# Shaping a nanobody against a DUF433 protein

The target is a bacterial DUF433 domain-containing protein, and the binder is a 116-residue nanobody. Every structure and binding outcome here is computed by a model, not measured.

Target sequence: MGEAIANLEHKYVTVGKDREAFIRGTRVKVKNLIIHYKSGMPIEEILEGFPNIAPAQLFDALSYYHDNQQEIEASIRRDDLKEIKKEFKLELQLDGTLKRR

Starting design: EVQLVESGGGLVQAGGSLGLSCSASGLIASRAIFGWYRQAPGKQREFVARINPLGGTKYADTVKGRFTISRDNAKNTVYLQMNSLKPEDTAVYYCSSLYFGRVQYWGQGTLVTVSS

Modelled complex:
């Protein structure tokens, strides 16, 4: 019993293509749960927003995050940069600057 | 770099309505928890409402059913619709955001005065 359990670190997390981590059996990315957790959202509100995720799955994702913190945070930063570029482009257009692309 | 700017405050008669806006810049609005707080003279700042990125909302018991928080992520703007206003709603209303790393940002506040 102990040896088999010792080899299973995160039983609700699977790693797909491009090393993206998901909740096993779902399309929910671990980093999407982590973004909300790190923004200070209470656990109960995260679960309400992901009704297909059980508490055990969420806590396993949090554990996985802490075991893989640098990689997951780097991935979140890359996503943030893409969103900032998109918002900057929209603000320029809304300020009366029309950009033909 | 992050700025929150409230608007829409003013004087309104009891029973009336008022809408507040909060313009956010320097953050990704779709990833922030936005909230409204208020502070009456001589009192502590108190929670009014918040809206999370997943659309979940929470309200203080004193405003539930009368106030509605909403967000428009495309405009980086958060709203507080205040209906059935009472003199005890008189306060400076502050927009707040809670963002990645649990960093909290505050606006300068907008005064709402509800007359009898």
């Amino acid at each position: 019993m102990g040896e088999a359990i010792a080899n299973l670190e995160h039983k609700y997390v699977t790693v797909g293509k491009d090393r993206e981590a998901f909740i096993r059996g779902t399309r929910v990315k671990v980093k999407n749960l982590i973004i909300h957790y790190k923004s200070g959202m209470p656990i109960e509100e995260i679960l309400e927003g992901f009704p297909n995720i059980a508490p055990a799955q969420l806590f396993d994702a949090l554990s996985y995050y802490h075991d893989n913190q640098q990689e997951i945070e780097a991935s979140i930063r890359r996503d943030d940069l893409k969103e900032i570029k998109k918002e900057f482009k929209l603000e320029l257009q809304l300020d009366g600057t029309l950009k033909r692309r | 770099e992050v700025q929150l700017v409230e608007s829409g405050g003013g004087l309104v008669q009891a029973g009336g309505s008022l809408g507040l806006s909060c313009s956010a810049s320097g953050l990704i609005a779709s990833r922030a928890i936005f909230g409204w707080y208020r502070q009456a003279p001589g009192k502590q700042r108190e929670f009014v409402a918040r809206i999370n990125p997943l659309g979940g909302t929470k309200y203080a018991d004193t405003v539930k059913g009368r106030f509605t928080i909403s967000r428009d992520n495309a405009k980086n703007t958060v709203y507080l619709q205040m209906n059935s206003l009472k003199p005890e709603d008189t306060a400076v209303y502050y927009c707040s955001s809670l963002y990645f790393g649990r960093v909290q940002y505050w606006g300068q506040g907008t005064l709402v005065t509800v007359s009898s």

Numbering runs sequentially along each chain and follows no antibody scheme.

The starting design uses all three binding loops. In CDR1, I28 lies against target D80 and E83, R31 touches target I35 and forms a salt bridge with D80, and I33 meets target M41. In CDR2, R50, N52 and K58 gather around target E45, while N52, P53 and L54 cover the target patch formed by H36, M41, G49 and F50. In CDR3, L98 touches target S39, F100 rests on target K38 and I76, and the backbones of G101 and R102 hydrogen-bond to that of target K38.

Mutations are always in the binder. Each mutant is built from, and compared with, the best design so far, called the reference.

## The three binding loops

Q: A29 has no lasting target contact, R31 meets target I35 and D80, and L54 covers target H36, M41, G49 and F50. Do A29F, R31K and L54F disrupt association?

A: No, predicted association is promoted, and this mutant becomes the reference. F29 stays off the target, K31 keeps the salt bridge, and F54 covers the same patch. Binder Y99 gains target I35 and a hydrogen bond to D80, binder I33 reaches target S39, and binder K58 leaves target E45. An aromatic ring may suit target H36 and F50, though no single mutation can be credited.

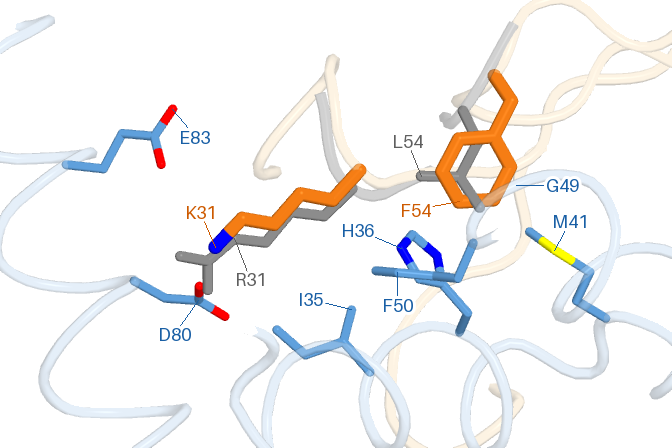
L54F and R31K near target I35, H36, M41, F50 and D80, with old side chains gray, new ones orange and target residues blue. Each close-up shows one of several predicted models, with close polar atoms joined by dashes; some don't hold up in repeat predictions, and the text doesn't count them.

Q: L27 makes no regular target contact, and G101 bonds to the backbone of target K38. What is the expected effect of L27I with G101Q?

A: They are expected to enhance binding, and both are carried forward. Q101 keeps the backbone bond and adds a hydrogen bond to target E73. I27 makes no regular contact either, and binder I28 loses a contact with target I84. The amide reaching E73 is a plausible cause, but its effect is not isolated.

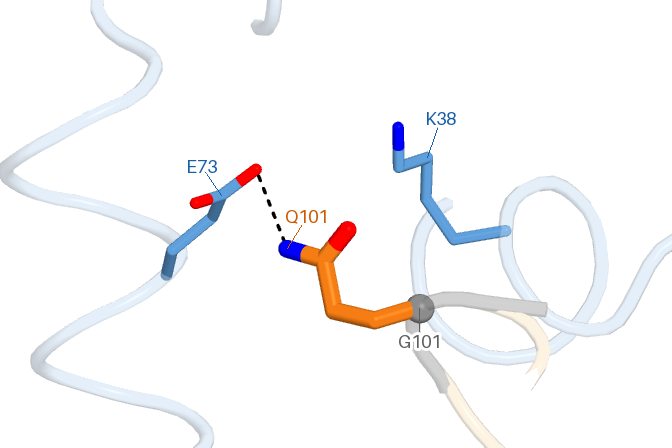
G101Q beside target K38 and E73.

Q: F34 has no consistent target partner, while F54 covers the patch around target M41. Is the F34Y, F54L mutant a better binder than the reference?

A: No, it is predicted to be far poorer, and the reference stands. The model cannot place it reliably. Losing the ring at 54 may hurt, but leucine is accommodated in the starting design, so the added hydroxyl at 34 may matter too.

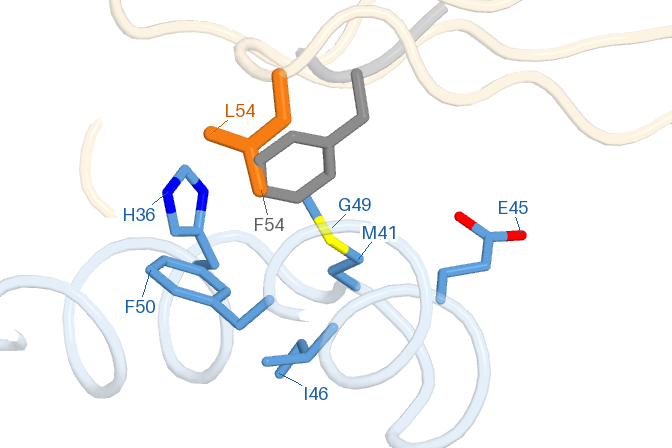
F54L among target H36, M41, G49 and F50.

## Along the target from I35 to M41

Q: K31 touches target I35, and R102 bonds to the backbone of target K38 while lying along S39 and G40. Do K31R and R102S make a better binder?

A: No, a much worse one in the prediction, so neither is kept. R31 still touches target I35. S102 keeps the backbone pairing and adds a hydrogen bond there, but no longer covers target S39 and G40. Serine may be too short, although arginine at 31 could share the blame.

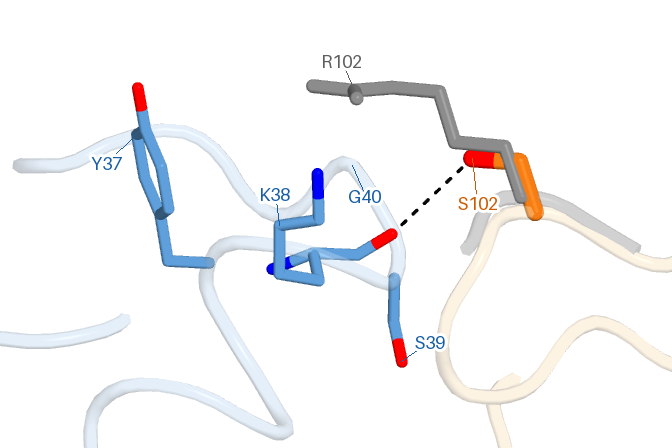
R102S beside target Y37, K38, S39 and G40.

Q: G26 has no lasting target contact, and P53 sits against target H36 and M41. Does binding survive G26Y and P53M intact?

A: No, predicted binding weakens sharply, and the mutant is dropped. M53 meets the same residues and Y26 grazes target T97 and L98, but the binder shifts. Its K31 pairs with target D80 and its K58 meets target E45, while its Y99 leaves target I35. Replacing glycine and proline, both with unusual backbone preferences, may reshape the loops.

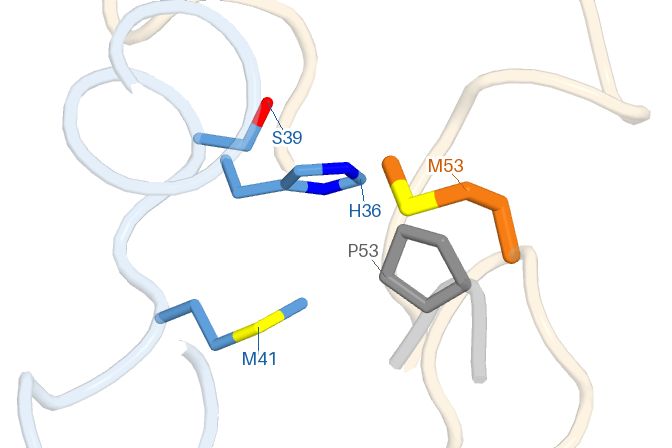
P53M near target H36, S39 and M41.

Q: P53 touches target H36 and M41, while F100 lies against target K38, E73 and I76 and bonds through its backbone to S39. What happens to binding with P53L and F100S?

A: Modelled binding probably deteriorates greatly, and the reference is unchanged. No dependable complex emerges. Serine would give up the ring's broad nonpolar surface and leucine the proline's rigidity, and either loss could be costly.

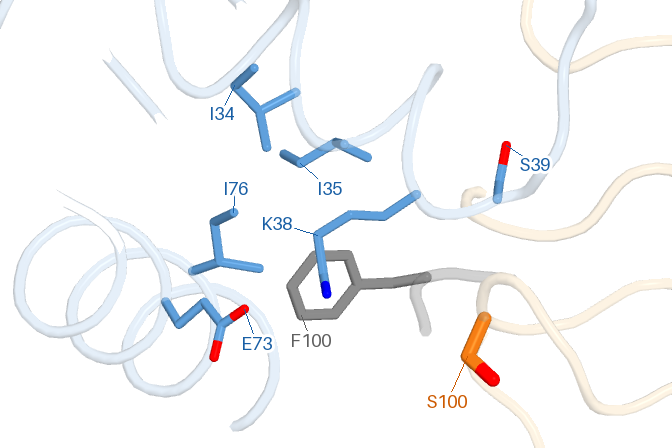
F100S near target I35, K38, S39, E73 and I76.

Q: I28 rests on target D80 and E83, and P53 and F54 share the patch around target H36 and M41. Do I28W, P53K and F54L disrupt association?

A: Yes, predicted association is severely disrupted, and none is retained. The placement is too uncertain to show why. Extra bulk at 28, a charge beside a largely nonpolar patch and the missing ring are all candidates.

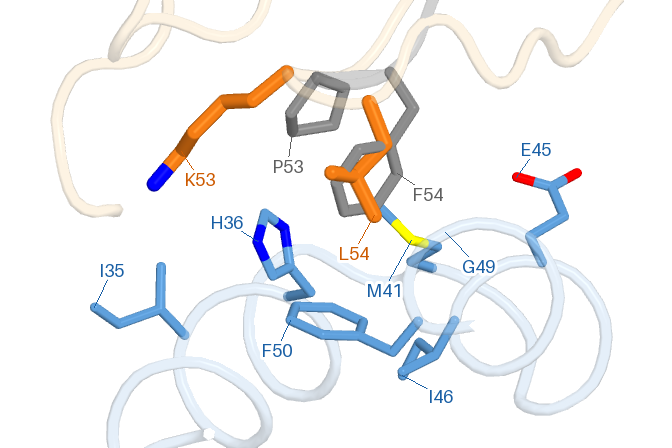
F54L and P53K near target H36, M41, E45 and F50.

Q: I33 touches target S39 and M41, N52 touches target M41 and hydrogen-bonds to E45, and F100 meets target K38, E73 and I76. What effect is expected from I33F, N52S and F100L?

A: They are expected to diminish binding greatly, so the reference stays. The model finds no convincing arrangement. Phenylalanine might crowd target M41, serine might fall short of target E45, and leucine offers less surface than a ring.

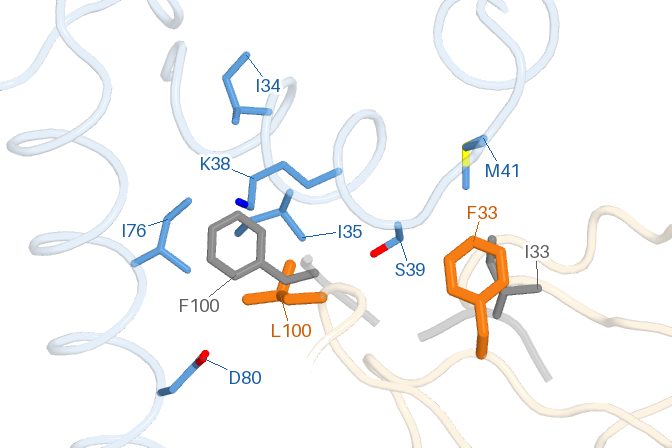
F100L and I33F near target K38, S39, M41 and I76.

Q: K31 lies against target I35, and F100 against target K38, E73 and I76. Does the K31S, F100Y mutant bind better than the reference?

A: No, it is computed to bind far more poorly and is set aside. S31 only brushes target I35, H36 and S39. Y100 trades target E73 for I35, and binder I33 loses target S39. The shorter side chain at 31 may leave a gap, or the new hydroxyl may reposition the ring.

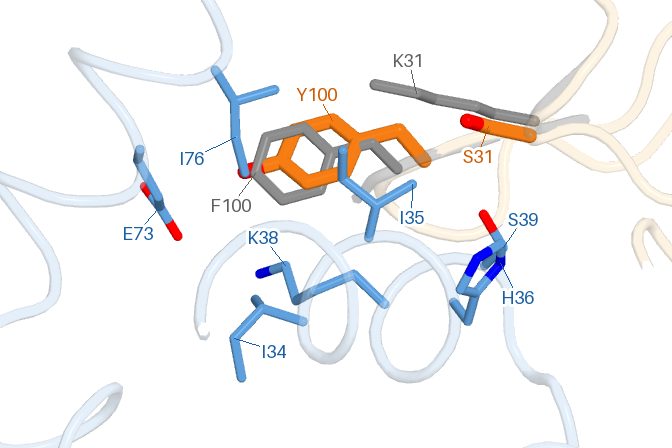
F100Y and K31S near target I35, K38, S39, E73 and I76.

## Polar contacts and the edges of the interface

Q: R50 forms a salt bridge with target E45, and Q101 bonds to target E73 and the K38 backbone. Do R50Y and Q101A improve the binder?

A: No, they are predicted to make it much worse, and both are discarded. The complex cannot be modelled with confidence. Tyrosine lacks arginine's charge and alanine lacks glutamine's amide, so both target glutamates plausibly lose a partner.

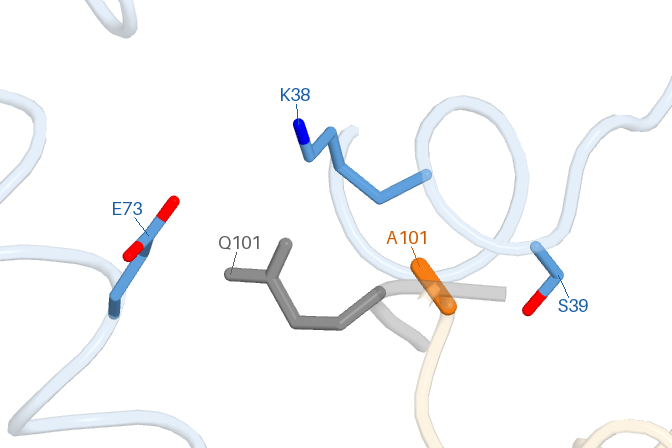
Q101A, overlaid on the reference pose, near target K38, S39 and E73.

Q: G26 has no regular target partner, and L98 only skims target S39. Does binding come through G26H and L98Q intact?

A: Yes, predicted binding is about the same, and the reference is retained. H26 finds no lasting contact, while Q98 hydrogen-bonds to the backbone of target S39. That bond may only repay the cost of taking a polar group out of water.

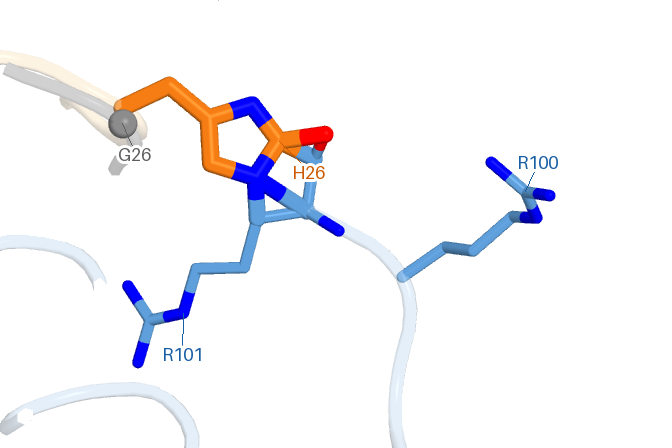
G26H with target R100 and R101.

Q: Neither A32 nor F34 consistently touches the target. What happens to binding when the binder carries A32S and F34M?

A: Modelled binding probably improves, and this mutant becomes the reference. Neither new residue makes a lasting contact, but binder I28 regains target I84. The mutations may act indirectly by adjusting how CDR1 sits, though the contacts do not establish this.

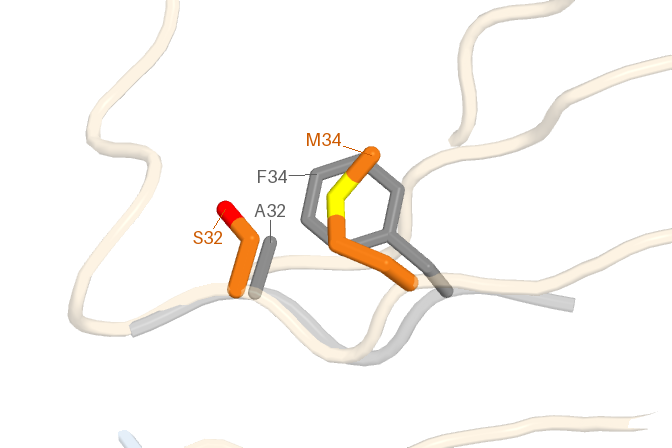
A32S and F34M, with no target residue near enough to be drawn.

Q: I27 grazes target I84, and K31 rests on target I35. Do I27L and K31R disrupt association?

A: Yes, predicted association is badly disrupted, and the reference stands. No trustworthy complex is available to explain it. Both mutations restore starting residues, and K31R also appears in the poor R102S mutant. This suggests lysine suits position 31 better, although that change is never tested alone.

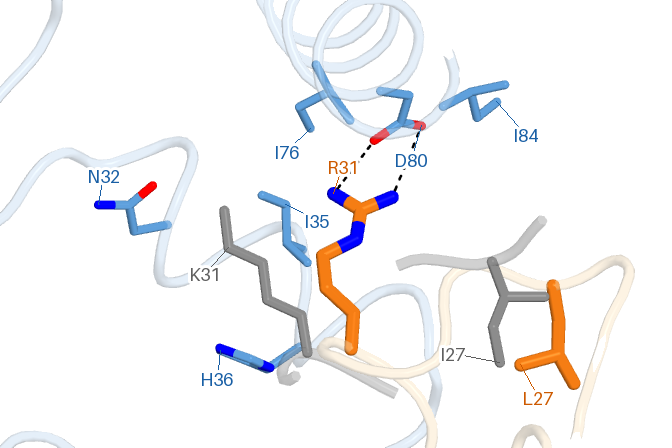
K31R and I27L near target I35, H36, D80 and I84.

## Around target K38, M41 and E45

Q: I33 sits against target S39 and M41, and R102 pairs with the backbone of target K38. What is the expected effect of I33S with R102D?

A: They are expected to diminish binding greatly and are not kept. S33 scarcely reaches target M41. D102 forms a salt bridge with target R77, which binder F100 now also touches. Binder Q101 lies against target K38, but positions 101 and 102 both lose their backbone bonds to it. The new charge pair apparently cannot offset the lost pairing and packing.

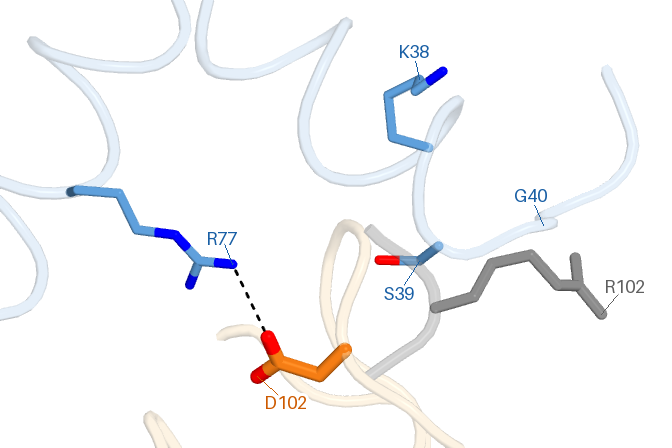
R102D near target K38, S39, G40 and R77.

Q: N52 touches target M41 and bonds to E45, while F54 covers target H36, M41, G49 and F50. Is the N52V, F54S mutant a better binder than the reference?

A: No, it is predicted to be far poorer and is dropped. Its position on the target is unresolved. Valine's side chain cannot hydrogen-bond and serine covers little surface, so CDR2 may lose both polar and nonpolar contacts.

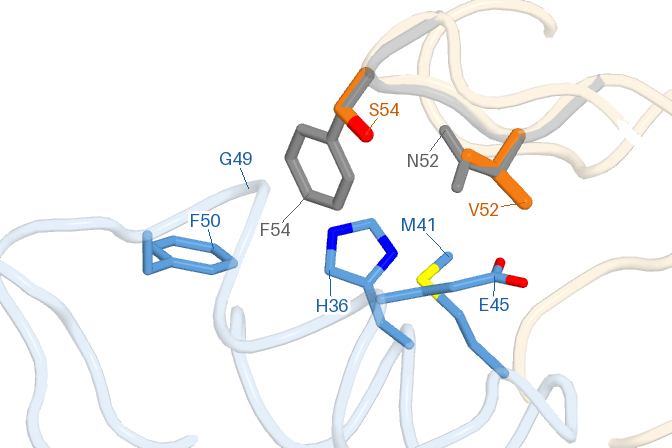
F54S and N52V, overlaid on the reference pose, near target H36, M41, E45 and F50.

Q: R50 pairs with target E45, and F54 covers the neighboring patch. Do R50G and F54L make a better binder?

A: No, a far worse one by prediction, so the reference remains. The model settles on no reliable placement. Glycine cannot form the salt bridge, and leucine may fill the patch less well than phenylalanine.

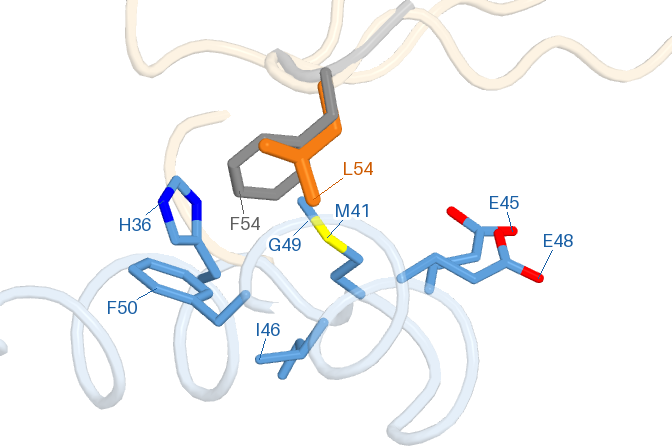
F54L, overlaid on the reference pose, near target H36, M41, E45 and F50.

Q: N52 meets target M41 and E45, and Q101 bonds to target K38 and E73. Does binding survive N52K and Q101K intact?

A: No, predicted binding weakens greatly, and neither is adopted. There is no credible complex to inspect. Although lysine complements glutamate in charge, these sites may need the shorter reach and bonding geometry of an amide.

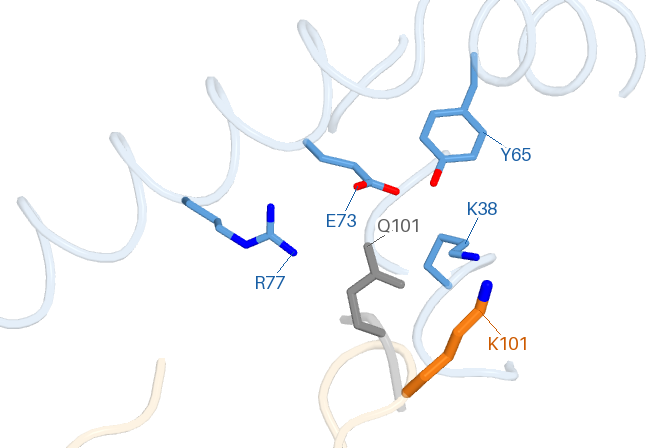
Q101K, overlaid on the reference pose, near target K38, Y65, E73 and R77.

Q: I33 touches target S39 and M41, and F100 touches target K38, E73 and I76. What happens to binding with I33V and F100L?

A: Modelled binding probably deteriorates sharply, and the reference is kept. V33 only brushes its partners, and L100 exchanges target E73 for I35. Binder I28 loses target I84, Q101 its bond to target E73, and R102 its backbone bond to target K38. Trimming these side chains seems to loosen the wider interface.

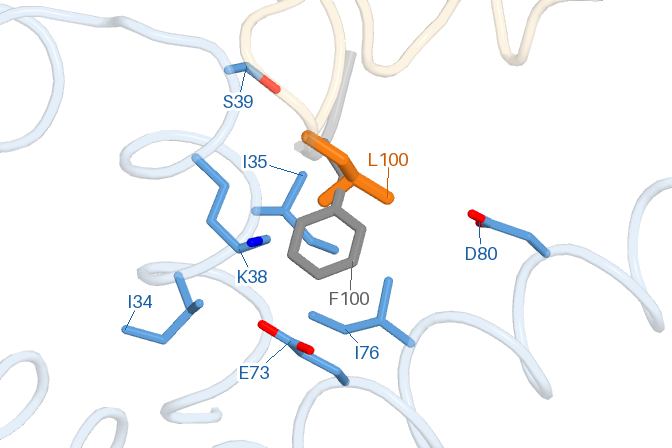
F100L near target I35, K38, S39, E73 and I76.

## The whole interface

The best design overall carries L27I, A29F, R31K, A32S, F34M, L54F and G101Q. It is predicted to bind far better than the starting design, and its interface is modelled with confidence.

Final design: EVQLVESGGGLVQAGGSLGLSCSASGIIFSKSIMGWYRQAPGKQREFVARINPFGGTKYADTVKGRFTISRDNAKNTVYLQMNSLKPEDTAVYYCSSLYFQRVQYWGQGTLVTVSS

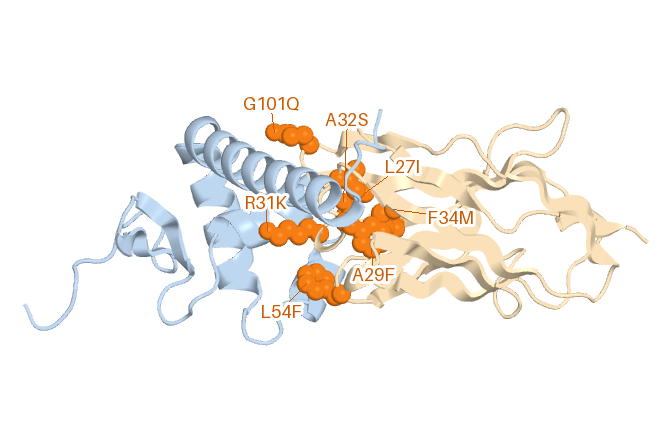
The final complex, with the target pale blue, the binder pale orange and side chains that differ from the start as orange spheres.

What does this target want from a binder? Every mutant combines mutations, so preferences at single positions are inferences.

Around target H36, M41 and F50, the predictions favor close nonpolar packing from binder I33, P53 and an aromatic F54. At target E45, they favor the positive charge of binder R50 and the amide of N52. In CDR3, they favor phenylalanine at 100 against target K38 and I76, glutamine at 101 reaching target E73, and backbone pairing of Q101 and R102 with target K38. Binder I28, K31 and Y99 complete the interface around target I35, D80 and I84, while S32 and M34 may help indirectly.

The predictions disfavor shrinking the packing side chains, replacing binder P53, removing the partners of target E45, and gaining a salt bridge at the expense of backbone pairing. Even conservative swaps at binder positions 31, 33 and 100 appear in mutants with large predicted losses.